The target is the transposon-encoded protein TnpW from unclassified Lachnospiraceae, possibly just one domain of it.

Target sequence (residues cited without a prefix): MAQKYQIGDTAYIVESNRFIRDVKITKHIAGSYIIKFVDSGGGIRVHESRLFPSEEDANNMLKERAYHNSC

Starting antibody Fv (heavy chain H: and light chain L:, each numbered sequentially): VH: QVQLVQSGAEVKKPGASVKVSCKASGYNLNNFYVHWVRQAPGQRLEWMGWIHLENGETKYSQKFQGRVTITRDTSASTAYMELSSLRSEDTAVYYCAGGRSYDGKTIWFKYWGQGTLVTVSS VL: DIQMTQSPSTLSASVGDRVTITCRASQSISNKLAWYQQKPGKAPKLLIYDADDLQSGVPSRFSGSGSGTEFTLTISSLQPDDFATYYCQQAGSNPGTFGQGTKVEIK

Here is the predicted structure of the unmutated complex.
Amino acid sequence: MAQKYQIGDTAYIVESNRFIRDVKITKHIAGSYIIKFVDSGGGIRVHESRLFPSEEDANNMLKERAYHNSC
Amino acid sequence: QVQLVQSGAEVKKPGASVKVSCKASGYNLNNFYVHWVRQAPGQRLEWMGWIHLENGETKYSQKFQGRVTITRDTSASTAYMELSSLRSEDTAVYYCAGGRSYDGKTIWFKYWGQGTLVTVSS
Amino acid sequence: DIQMTQSPSTLSASVGDRVTITCRASQSISNKLAWYQQKPGKAPKLLIYDADDLQSGVPSRFSGSGSGTEFTLTISSLQPDDFATYYCQQAGSNPGTFGQGTKVEIK
């Protein structure tokens, strides 16, 4: 599979179904990435599916969750 | 992406007060901190304080404690900085700046307003 | 209170030069240092965070290094767009403190 993110890219993650957090891609490991949180500097390993390429994409996920919860 | 837009330039007399607004727009502002930073002509940037847009928590620089009040209007995503008892040395460009912070401990100013010139003269 | 001292205060350089700006903290701030670029009449622009992490959209000729008390911003090949004033900022304690700035001028 083609590598979606490159080392040094900025991407976005949604936490607690509420918060968008900026992350920096630091390493790629077979469908997963090591990322660093821009605000805190902390690192975690996440599957590619948790990452969003833009704030807009991450926000659209949050809006879809809010809509479904209100139904 | 977040944008910060400030109110226009102000001219004030010594002893007056000024209130500068900073409207935040963009995605997901619920953990967004607005800081106020000023810069007198030819001088370094000087931090004044911050407000958390959603919960209203504030912190002030000790230098400005007692003269600065930072407030917000959650429904308009707008922060305000009011500086009282103005002096000529308060002449400066006032910036709002900020970013998202999950725990509030690290403050990188990714977003900046355009600045508001406040001139204090007799 | 953490004091931030930059050197030099003013630096004259030509296009193509390698430029180095130093920032020293009065006590250890780990890697919690940012660099900003400011041009006349404009707001500062974030270049580097966490001492060596390049902000999105910033040209790769900018780099940062250092930890603890001594930090360096390097421009590997100075361009016309890089004549500006540069500030360091510590975020190791609250509130964050800025250095006095380094003005990079055309030689």
């Amino acid at each position: 599979m083609a590598q979606k993110y490159q080392i040094g890219d900025t991407a976005y993650i949604v936490e607690s179904n509420r918060f968008i957090r900026d992350v920096k891609i630091t390493k790629h490991i077979a469908g997963s990435y090591i990322i660093k949180f821009v605000d805190s500097g902390g690192g975690i390993r996440v599957h590619e599916s948790r990452l969003f390429p833009s704030e807009e994409d991450a926000n659209n996920m949050l809006k879809e969750r809010a809509y479904h919860n209100s139904c | 992406q977040v944008q910060l837009v400030q109110s226009g330039a102000e001219v004030k007399k010594p002893g007056a007060s000024v209130k500068v607004s900073c409207k935040a727009s963009g995605y997901n502002l619920n953990n967004f901190y607005v800081h106020w930073v000023r810069q007198a002509p030819g001088q370094r940037l000087e931090w004044m304080g911050w407000i958390h847009l959603e919960n209203g928590e504030t912190k002030y620089s000790q230098k400005f404690q007692g003269r600065v009040t930072i407030t917000r209007d959650t429904s308009a995503s707008t922060a305000y900085m009011e500086l009282s008892s103005l002096r000529s040395e308060d002449t400066a460009v006032y910036y709002c700046a900020g970013g998202r912070s999950y725990d509030g401990k690290t403050i990188w100013f990714k977003y900046w307003g355009q600045g508001t010139l406040v001139t204090v003269s007799s | 209170d953490i004091q931030m001292t930059q050197s030099p205060s003013t630096l004259s350089a030509s296009v193509g030069d390698r430029v180095t700006i130093t920032c020293r903290a009065s006590q250890s701030i780990s890697n919690k240092l940012a660099w900003y670029q400011q041009k006349p009449g404009k707001a500062p622009k974030l270049l580097i965070y966490d001492a060596d992490d390049l902000q999105s959209g910033v040209p790769s000729r900018f780099s940062g290094s250092g930890s603890g008390t001594e930090f360096t911003l390097t421009i590997s090949s100075l361009q016309p767009d890089d004549f500006a004033t540069y500030y360091c900022q510590q975020a190791g304690s609250n509130p964050g403190t800025f250095g006095q700035g380094t003005k990079v001028e055309i030689k």

Every structure and effect described here is predicted, and none comes from a binding measurement.

## Variant 1

Q: What happens when H:E54D in CDR-H2 is combined with H:S101G and H:Y102N in CDR-H3?

A: The variant ranks lower than the start, which remains the current lead. Originally, H:E54 forms a salt bridge with R18, H:S101 grazes D39, and H:Y102 packs against F19 and R21 while its backbone hydrogen-bonds to D39. The variant has no reliable pose. A shorter acid, a looser backbone or the missing ring could each be responsible.

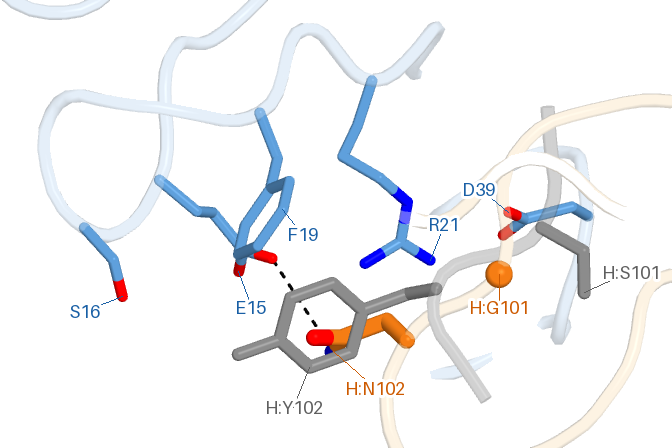
H:Y102N and H:S101G near target F19, R21 and D39, with old side chains gray, new ones orange and target residues blue. These views use one predicted model apiece and draw its polar contacts as dashes; the text follows the consensus of the predictions, so the two can differ.

## Variant 2

Q: How does the design respond to H:N28F in CDR-H1, with H:Y102W and H:W108F in CDR-H3?

A: Computed binding drops sharply, and the complex cannot be modelled with confidence. In the lead, H:N28 hydrogen-bonds to the backbone of R18 and I20, and H:W108 to that of V38. Phenylalanine's side chain can make none of these bonds, and tryptophan adds bulk beside F19, but the effects cannot be separated.

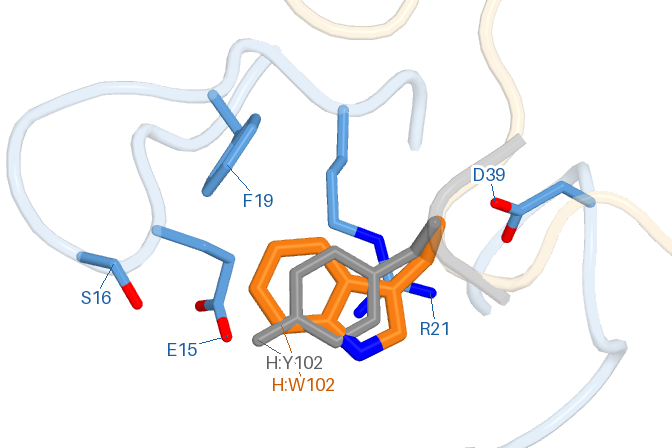
H:Y102W beside target F19, R21 and D39.

## Variant 3

Q: What does H:Y102L do on its own?

A: It ranks higher and becomes the current lead. Like tyrosine, leucine packs against F19 and R21 and keeps the backbone hydrogen bond to D39, so the contacts do not explain the gain. Perhaps a smaller nonpolar side chain fits more comfortably between the phenyl ring and the arginine's hydrocarbon stem.

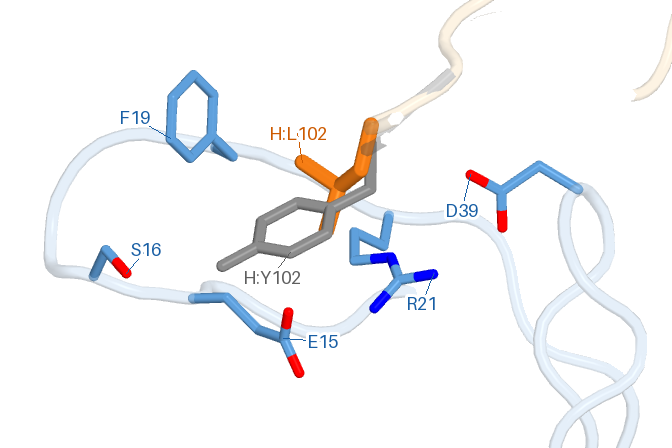
H:Y102L beside target F19, R21 and D39.

## Variant 4

Q: Does H:T106N, further along CDR-H3, make a difference?

A: The ranking is about level, and the change is not kept. In the current lead H:T106 only brushes D39, and asparagine finds no lasting partner. Elsewhere, H:N28 gains packing against F19. Position H:106 seems to contribute little directly.

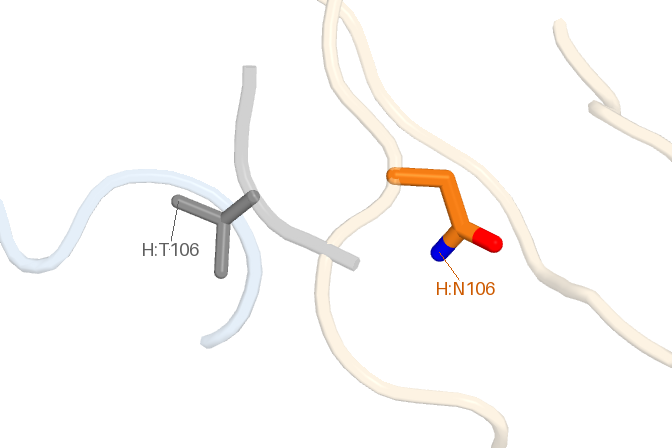
H:T106N, with the old binder laid onto the new pose and no target residue close enough to draw.

## Variant 5

Q: What about H:L102I together with L:S56L in CDR-L2?

A: This pair ranks far lower, with no dependable pose. H:L102 sits against F19 and R21, whereas L:S56 hardly reaches T10. Isoleucine branches closer to the backbone than leucine and might fit differently, though the new light-chain leucine could also be at fault.

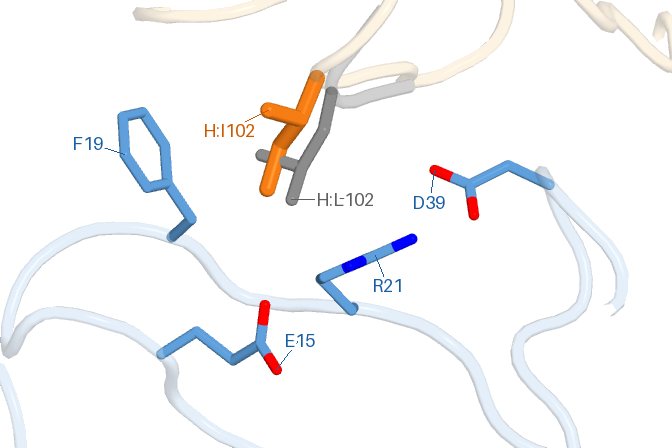
H:L102I near target F19, R21 and D39.

## Variant 6

Q: How do H:E54R and the CDR-L2 change L:D50P fare?

A: Computed binding goes down steeply, and the pose is uncertain. Both changes remove an acid from a salt bridge: H:E54 pairs with R18, and L:D50 with K36. Arginine would bring a like charge toward R18, while proline offers K36 no charge and constrains the loop. Either might be costly.

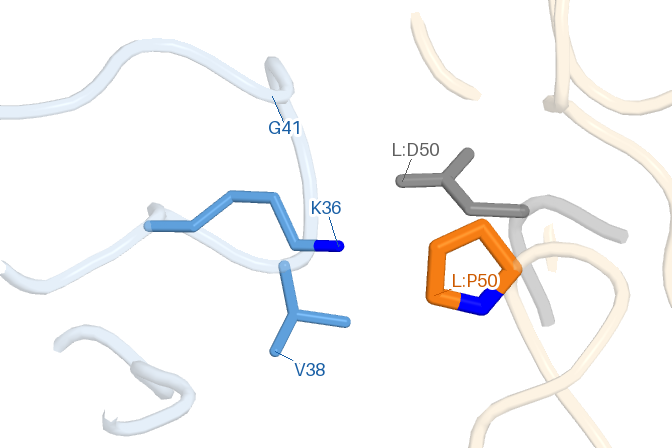
L:D50P near target K36, V38 and G41.

## Variant 7

Q: What follows from H:T106S plus L:D53E in CDR-L2?

A: The variant ranks much lower. Serine skims D39 just as threonine does, and glutamate keeps aspartate's packing on K24 and its salt bridge with K36. These contacts leave the drop unexplained, and show that chemically conservative changes need not be harmless.

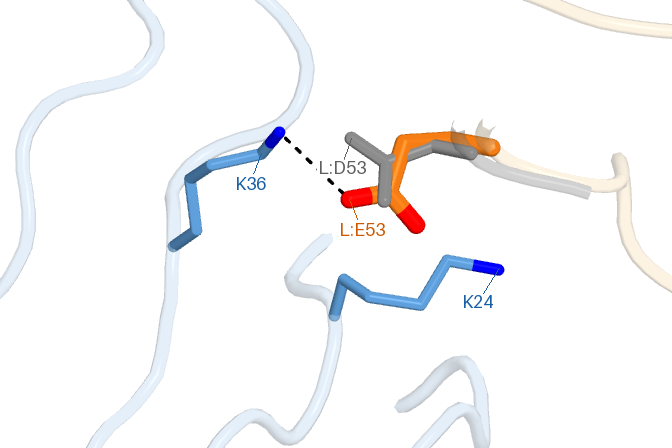
L:D53E beside target K24 and K36.

## Variant 8

Q: What is the effect of H:S101R alone?

A: Computed binding falls a long way. Serine makes only glancing contact with D39, and arginine might seem a natural partner for that acid, yet no trustworthy pose emerges. One inference is that a long, charged side chain crowds or reshapes the loop between H:R100 and H:L102.

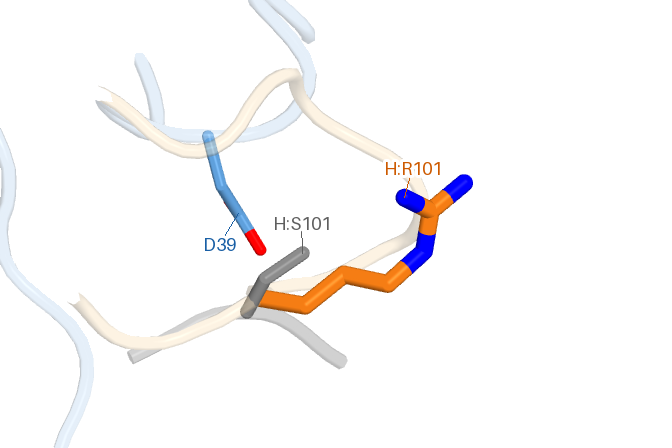
H:S101R near target D39, with the variant laid onto the earlier design's pose.

## Variant 9

Q: And if H:S101H is paired with H:N30L in CDR-H1?

A: The pair lands far lower in the ranking, without a reliable pose. In the lead, H:N30 packs on F19 and hydrogen-bonds to the backbone of R18, a bond leucine's side chain cannot make. Histidine, like arginine, enlarges H:101, which fits the crowding idea without isolating it.

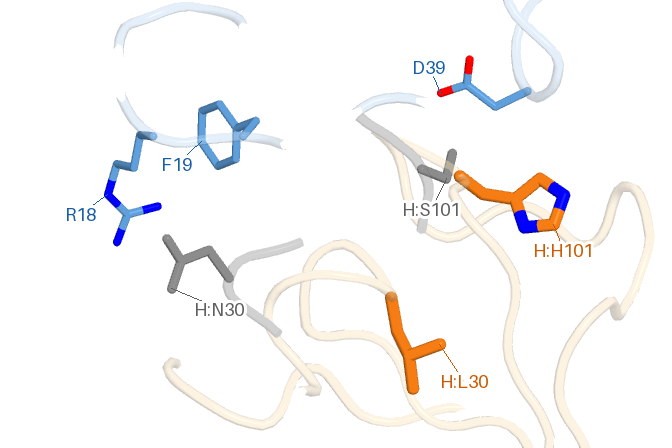
H:N30L and H:S101H near target R18, F19 and D39, with the variant laid onto the earlier design's pose.

## Variant 10

Q: Where does H:Y27N in CDR-H1, combined with L:D53N, leave the design?

A: It ranks far lower, and its placement on the target is unresolved. H:Y27 lies against the helical residues E55, E56 and N59, and L:D53 forms a salt bridge with K36. The asparagines remove a broad packing surface at one site and a negative charge at the other; both losses plausibly matter.

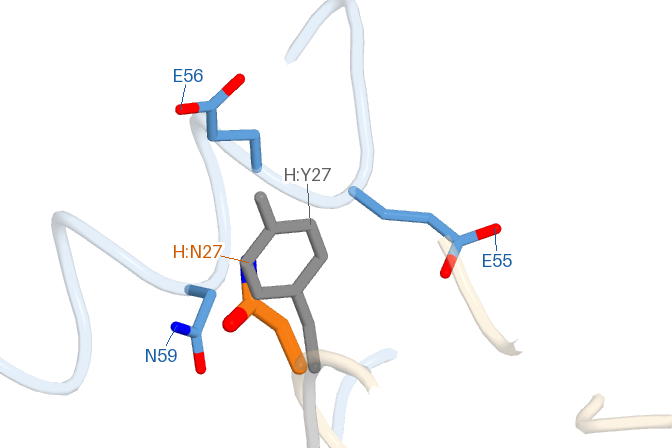
H:Y27N near target E55, E56 and N59, with the variant laid onto the earlier design's pose.

## Variant 11

Q: What comes of H:Y27L with the framework change L:Y49V?

A: Computed binding declines heavily, and no pose is convincing. The tyrosines cover separate patches, H:Y27 on the helix and L:Y49 on V38. Leucine and valine are nonpolar but smaller, and may not replace a flat ring's reach. Which swap matters more is unknown.

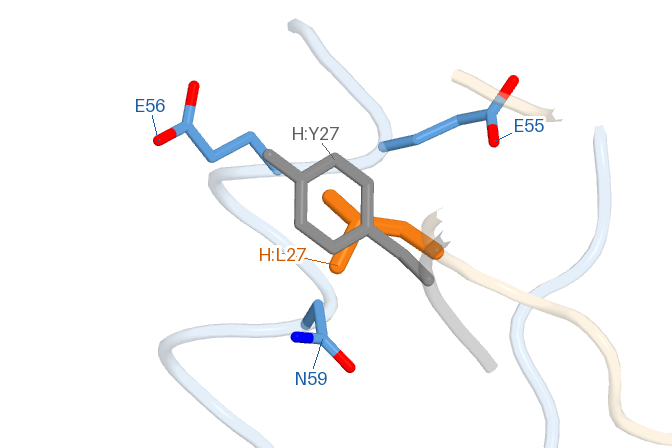
H:Y27L near target E55, E56 and N59, with the variant laid onto the earlier design's pose.

## Variant 12

Q: How does H:E54D behave alongside L:K32Y in CDR-L1?

A: The combination ranks much lower and yields no settled pose. Aspartate shortens the side chain that reaches R18. Tyrosine puts a rigid ring where a flexible lysine lightly touches S40 and G41. H:E54D also appears in variant 1, but neither variant tests it alone.

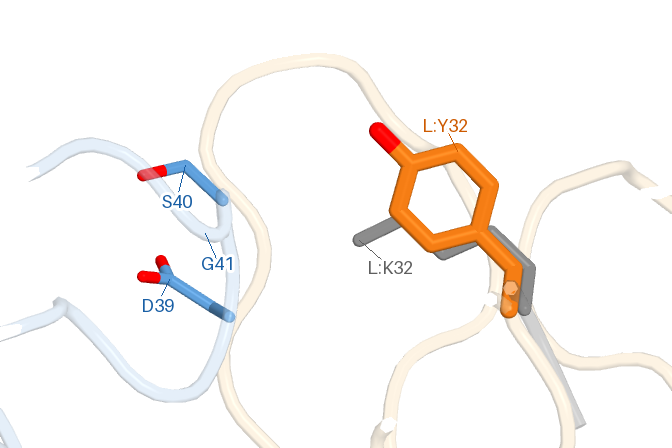
L:K32Y near target D39, S40 and G41, with the variant laid onto the earlier design's pose.

## Variant 13

Q: What does the single change H:L102E do?

A: It sends computed binding down sharply, leaving no credible pose. Glutamate could in principle pair with R21, but it also puts a charge against F19 and near the acidic D39. The likely lesson is that this site needs leucine's nonpolar packing more than a possible salt bridge.

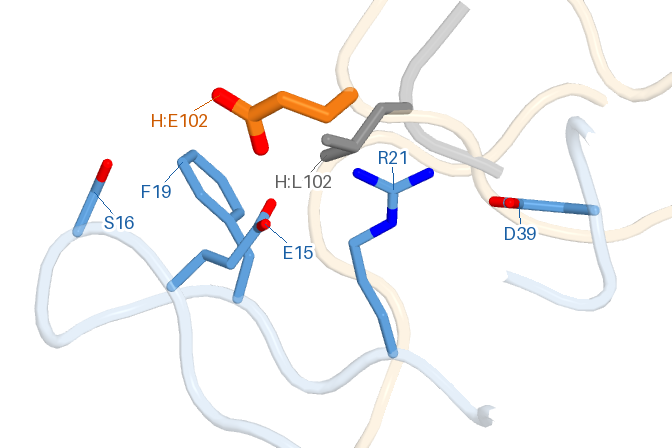
H:L102E near target E15, F19, R21 and D39.

## Variant 14

Q: What happens with H:N30I and the CDR-H3 change H:R100S?

A: Together they rank far lower, and the pose is in doubt. H:R100 packs on I20 and forms salt bridges with D22 and E55, linking a target strand to the helix. Serine has neither the length nor the charge for this. Isoleucine also gives up the H:N30 side-chain hydrogen bond, so this variant alone cannot assign the loss.

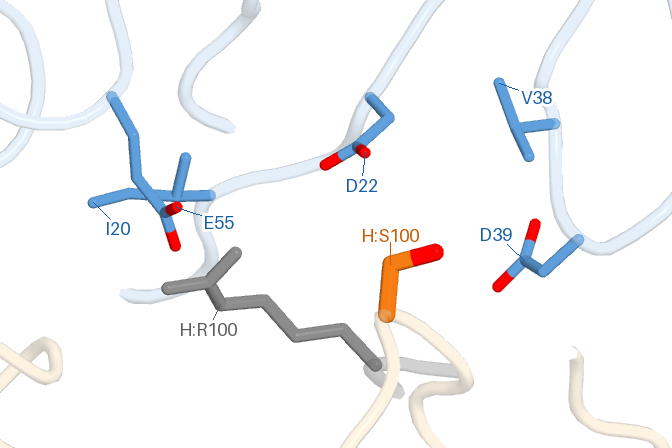
H:R100S near target I20, D22 and E55.

## Variant 15

Q: How does H:N30I fare with H:Y27F and, in CDR-H3, H:I107V?

A: Computed binding goes up, and all three changes enter the current lead. H:F27 keeps the packing on E55, E56 and N59, so the hydroxyl appears dispensable. H:I30 trades the hydrogen bond to R18 for packing on that residue, and still packs on F19. Neither residue at H:107 holds a steady contact.

Nearby, H:N31 gains a hydrogen bond to the I20 backbone as H:N28 loses its own, and H:R100 loses its salt bridge with D22. No single change earns the credit, but the tolerance of H:I30 points to H:R100S as the likelier problem in variant 14.

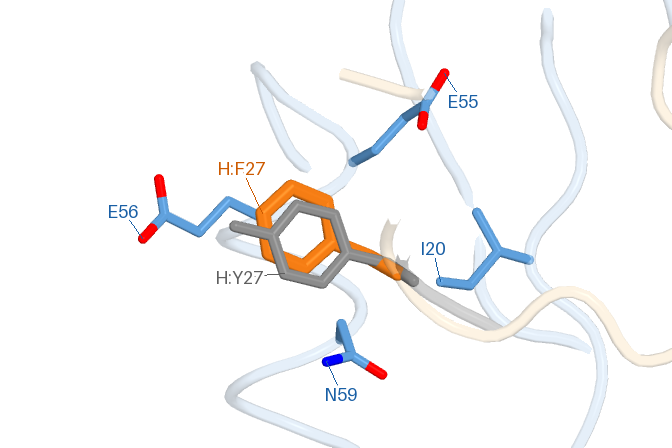
H:Y27F near target I20, E55, E56 and N59.

## Variant 16

Q: What results from H:N28G with H:E54F?

A: The variant ranks higher and takes over as the current lead. H:N28 packs on I20 and hydrogen-bonds to the R18 backbone, whereas glycine only grazes I20. H:E54 has no persistent target contact by this stage, and phenylalanine adds none. Meanwhile, H:R100 recovers its salt bridge with D22. Glycine may let CDR-H1 settle differently, but the two changes are not tested apart.

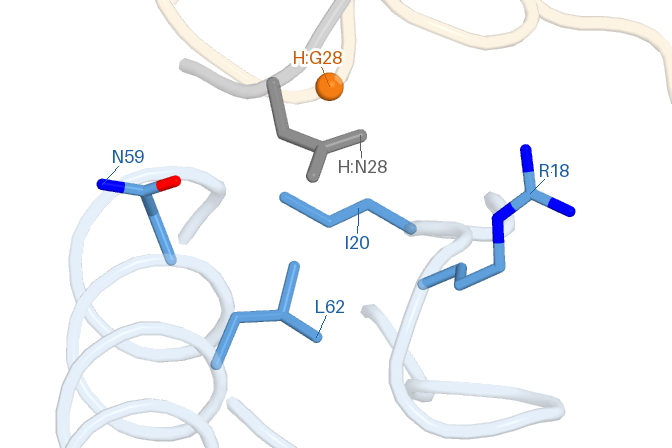
H:N28G near target R18, I20 and N59.

## Variant 17

Q: In this new setting, what does the reversion H:L102Y do?

A: Computed binding goes down, so leucine stays. Tyrosine makes the same contacts, packing on F19 and R21 with a backbone hydrogen bond to D39. The preference for leucine now holds in two backgrounds, probably reflecting a finer difference in fit.

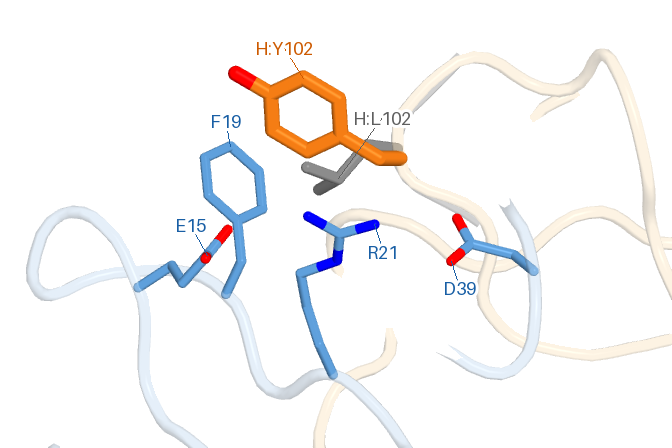
H:L102Y beside target F19, R21 and D39.

## Variant 18

Q: What if H:L102Y comes with H:D103E and the CDR-L1 change L:N31S?

A: This variant ranks lower than the current lead. Tyrosine keeps leucine's contacts and also packs on E15, while H:103 and L:31 have no stable contact before or after. H:Q1 gains a backbone hydrogen bond to E55, and L:D50 loses its packing on K36. The result agrees with variant 17: added contacts need not raise computed binding.

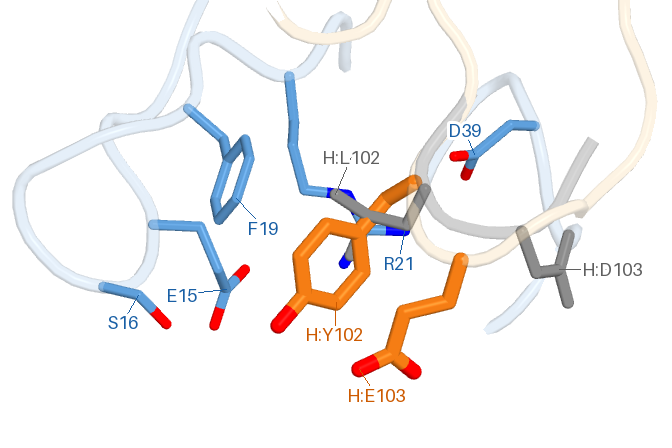
H:L102Y and H:D103E near target E15, F19, R21 and D39.

## The final design

Variant 16 is the best overall, ranking far higher than the start with a confidently predicted interface. It carries H:Y27F, H:N28G, H:N30I, H:E54F, H:Y102L and H:I107V, and its light chain is unchanged.

Final sequence: VH: QVQLVQSGAEVKKPGASVKVSCKASGFGLINFYVHWVRQAPGQRLEWMGWIHLFNGETKYSQKFQGRVTITRDTSASTAYMELSSLRSEDTAVYYCAGGRSLDGKTVWFKYWGQGTLVTVSS VL: DIQMTQSPSTLSASVGDRVTITCRASQSISNKLAWYQQKPGKAPKLLIYDADDLQSGVPSRFSGSGSGTEFTLTISSLQPDDFATYYCQQAGSNPGTFGQGTKVEIK

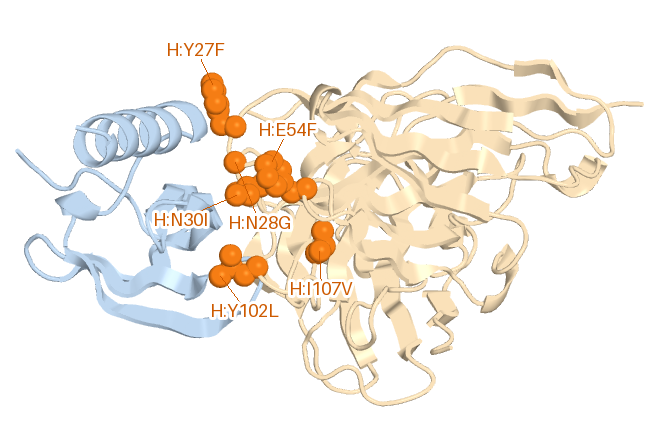
The final complex, with the target pale blue, the binder pale orange and side chains that differ from the start as orange spheres.

## What the target wants

The predictions favor nonpolar packing along the strand from R18 to R21. The clearest case is leucine at H:102, against F19 and R21, with its backbone bonded to D39. H:I30 covers R18 and F19, and H:N31 adds a hydrogen bond to the I20 backbone. Aromatic side chains appear to suit the helix, at H:27, and the V38 loop, at H:108 and L:49.

The modelled interface also matches charges. Basic H:R100 meets D22 and E55, and H:K110 meets D22, while the aspartates L:D50 and L:D53 meet K36, the latter also reaching K24. Hydrogen bonds join H:Y111 and the H:V2 backbone to E55, H:K110 to Y12, and the L:L54 backbone to K24. The original salt bridge with R18 appears dispensable.

The predictions argue most directly against glutamate at H:102 and arginine at H:101, and less strongly against tyrosine at H:102. With less certainty, since these changes come in combinations, they favor keeping the rings at H:27, H:108 and L:49, the arginine at H:100 and the aspartates at L:50 and L:53.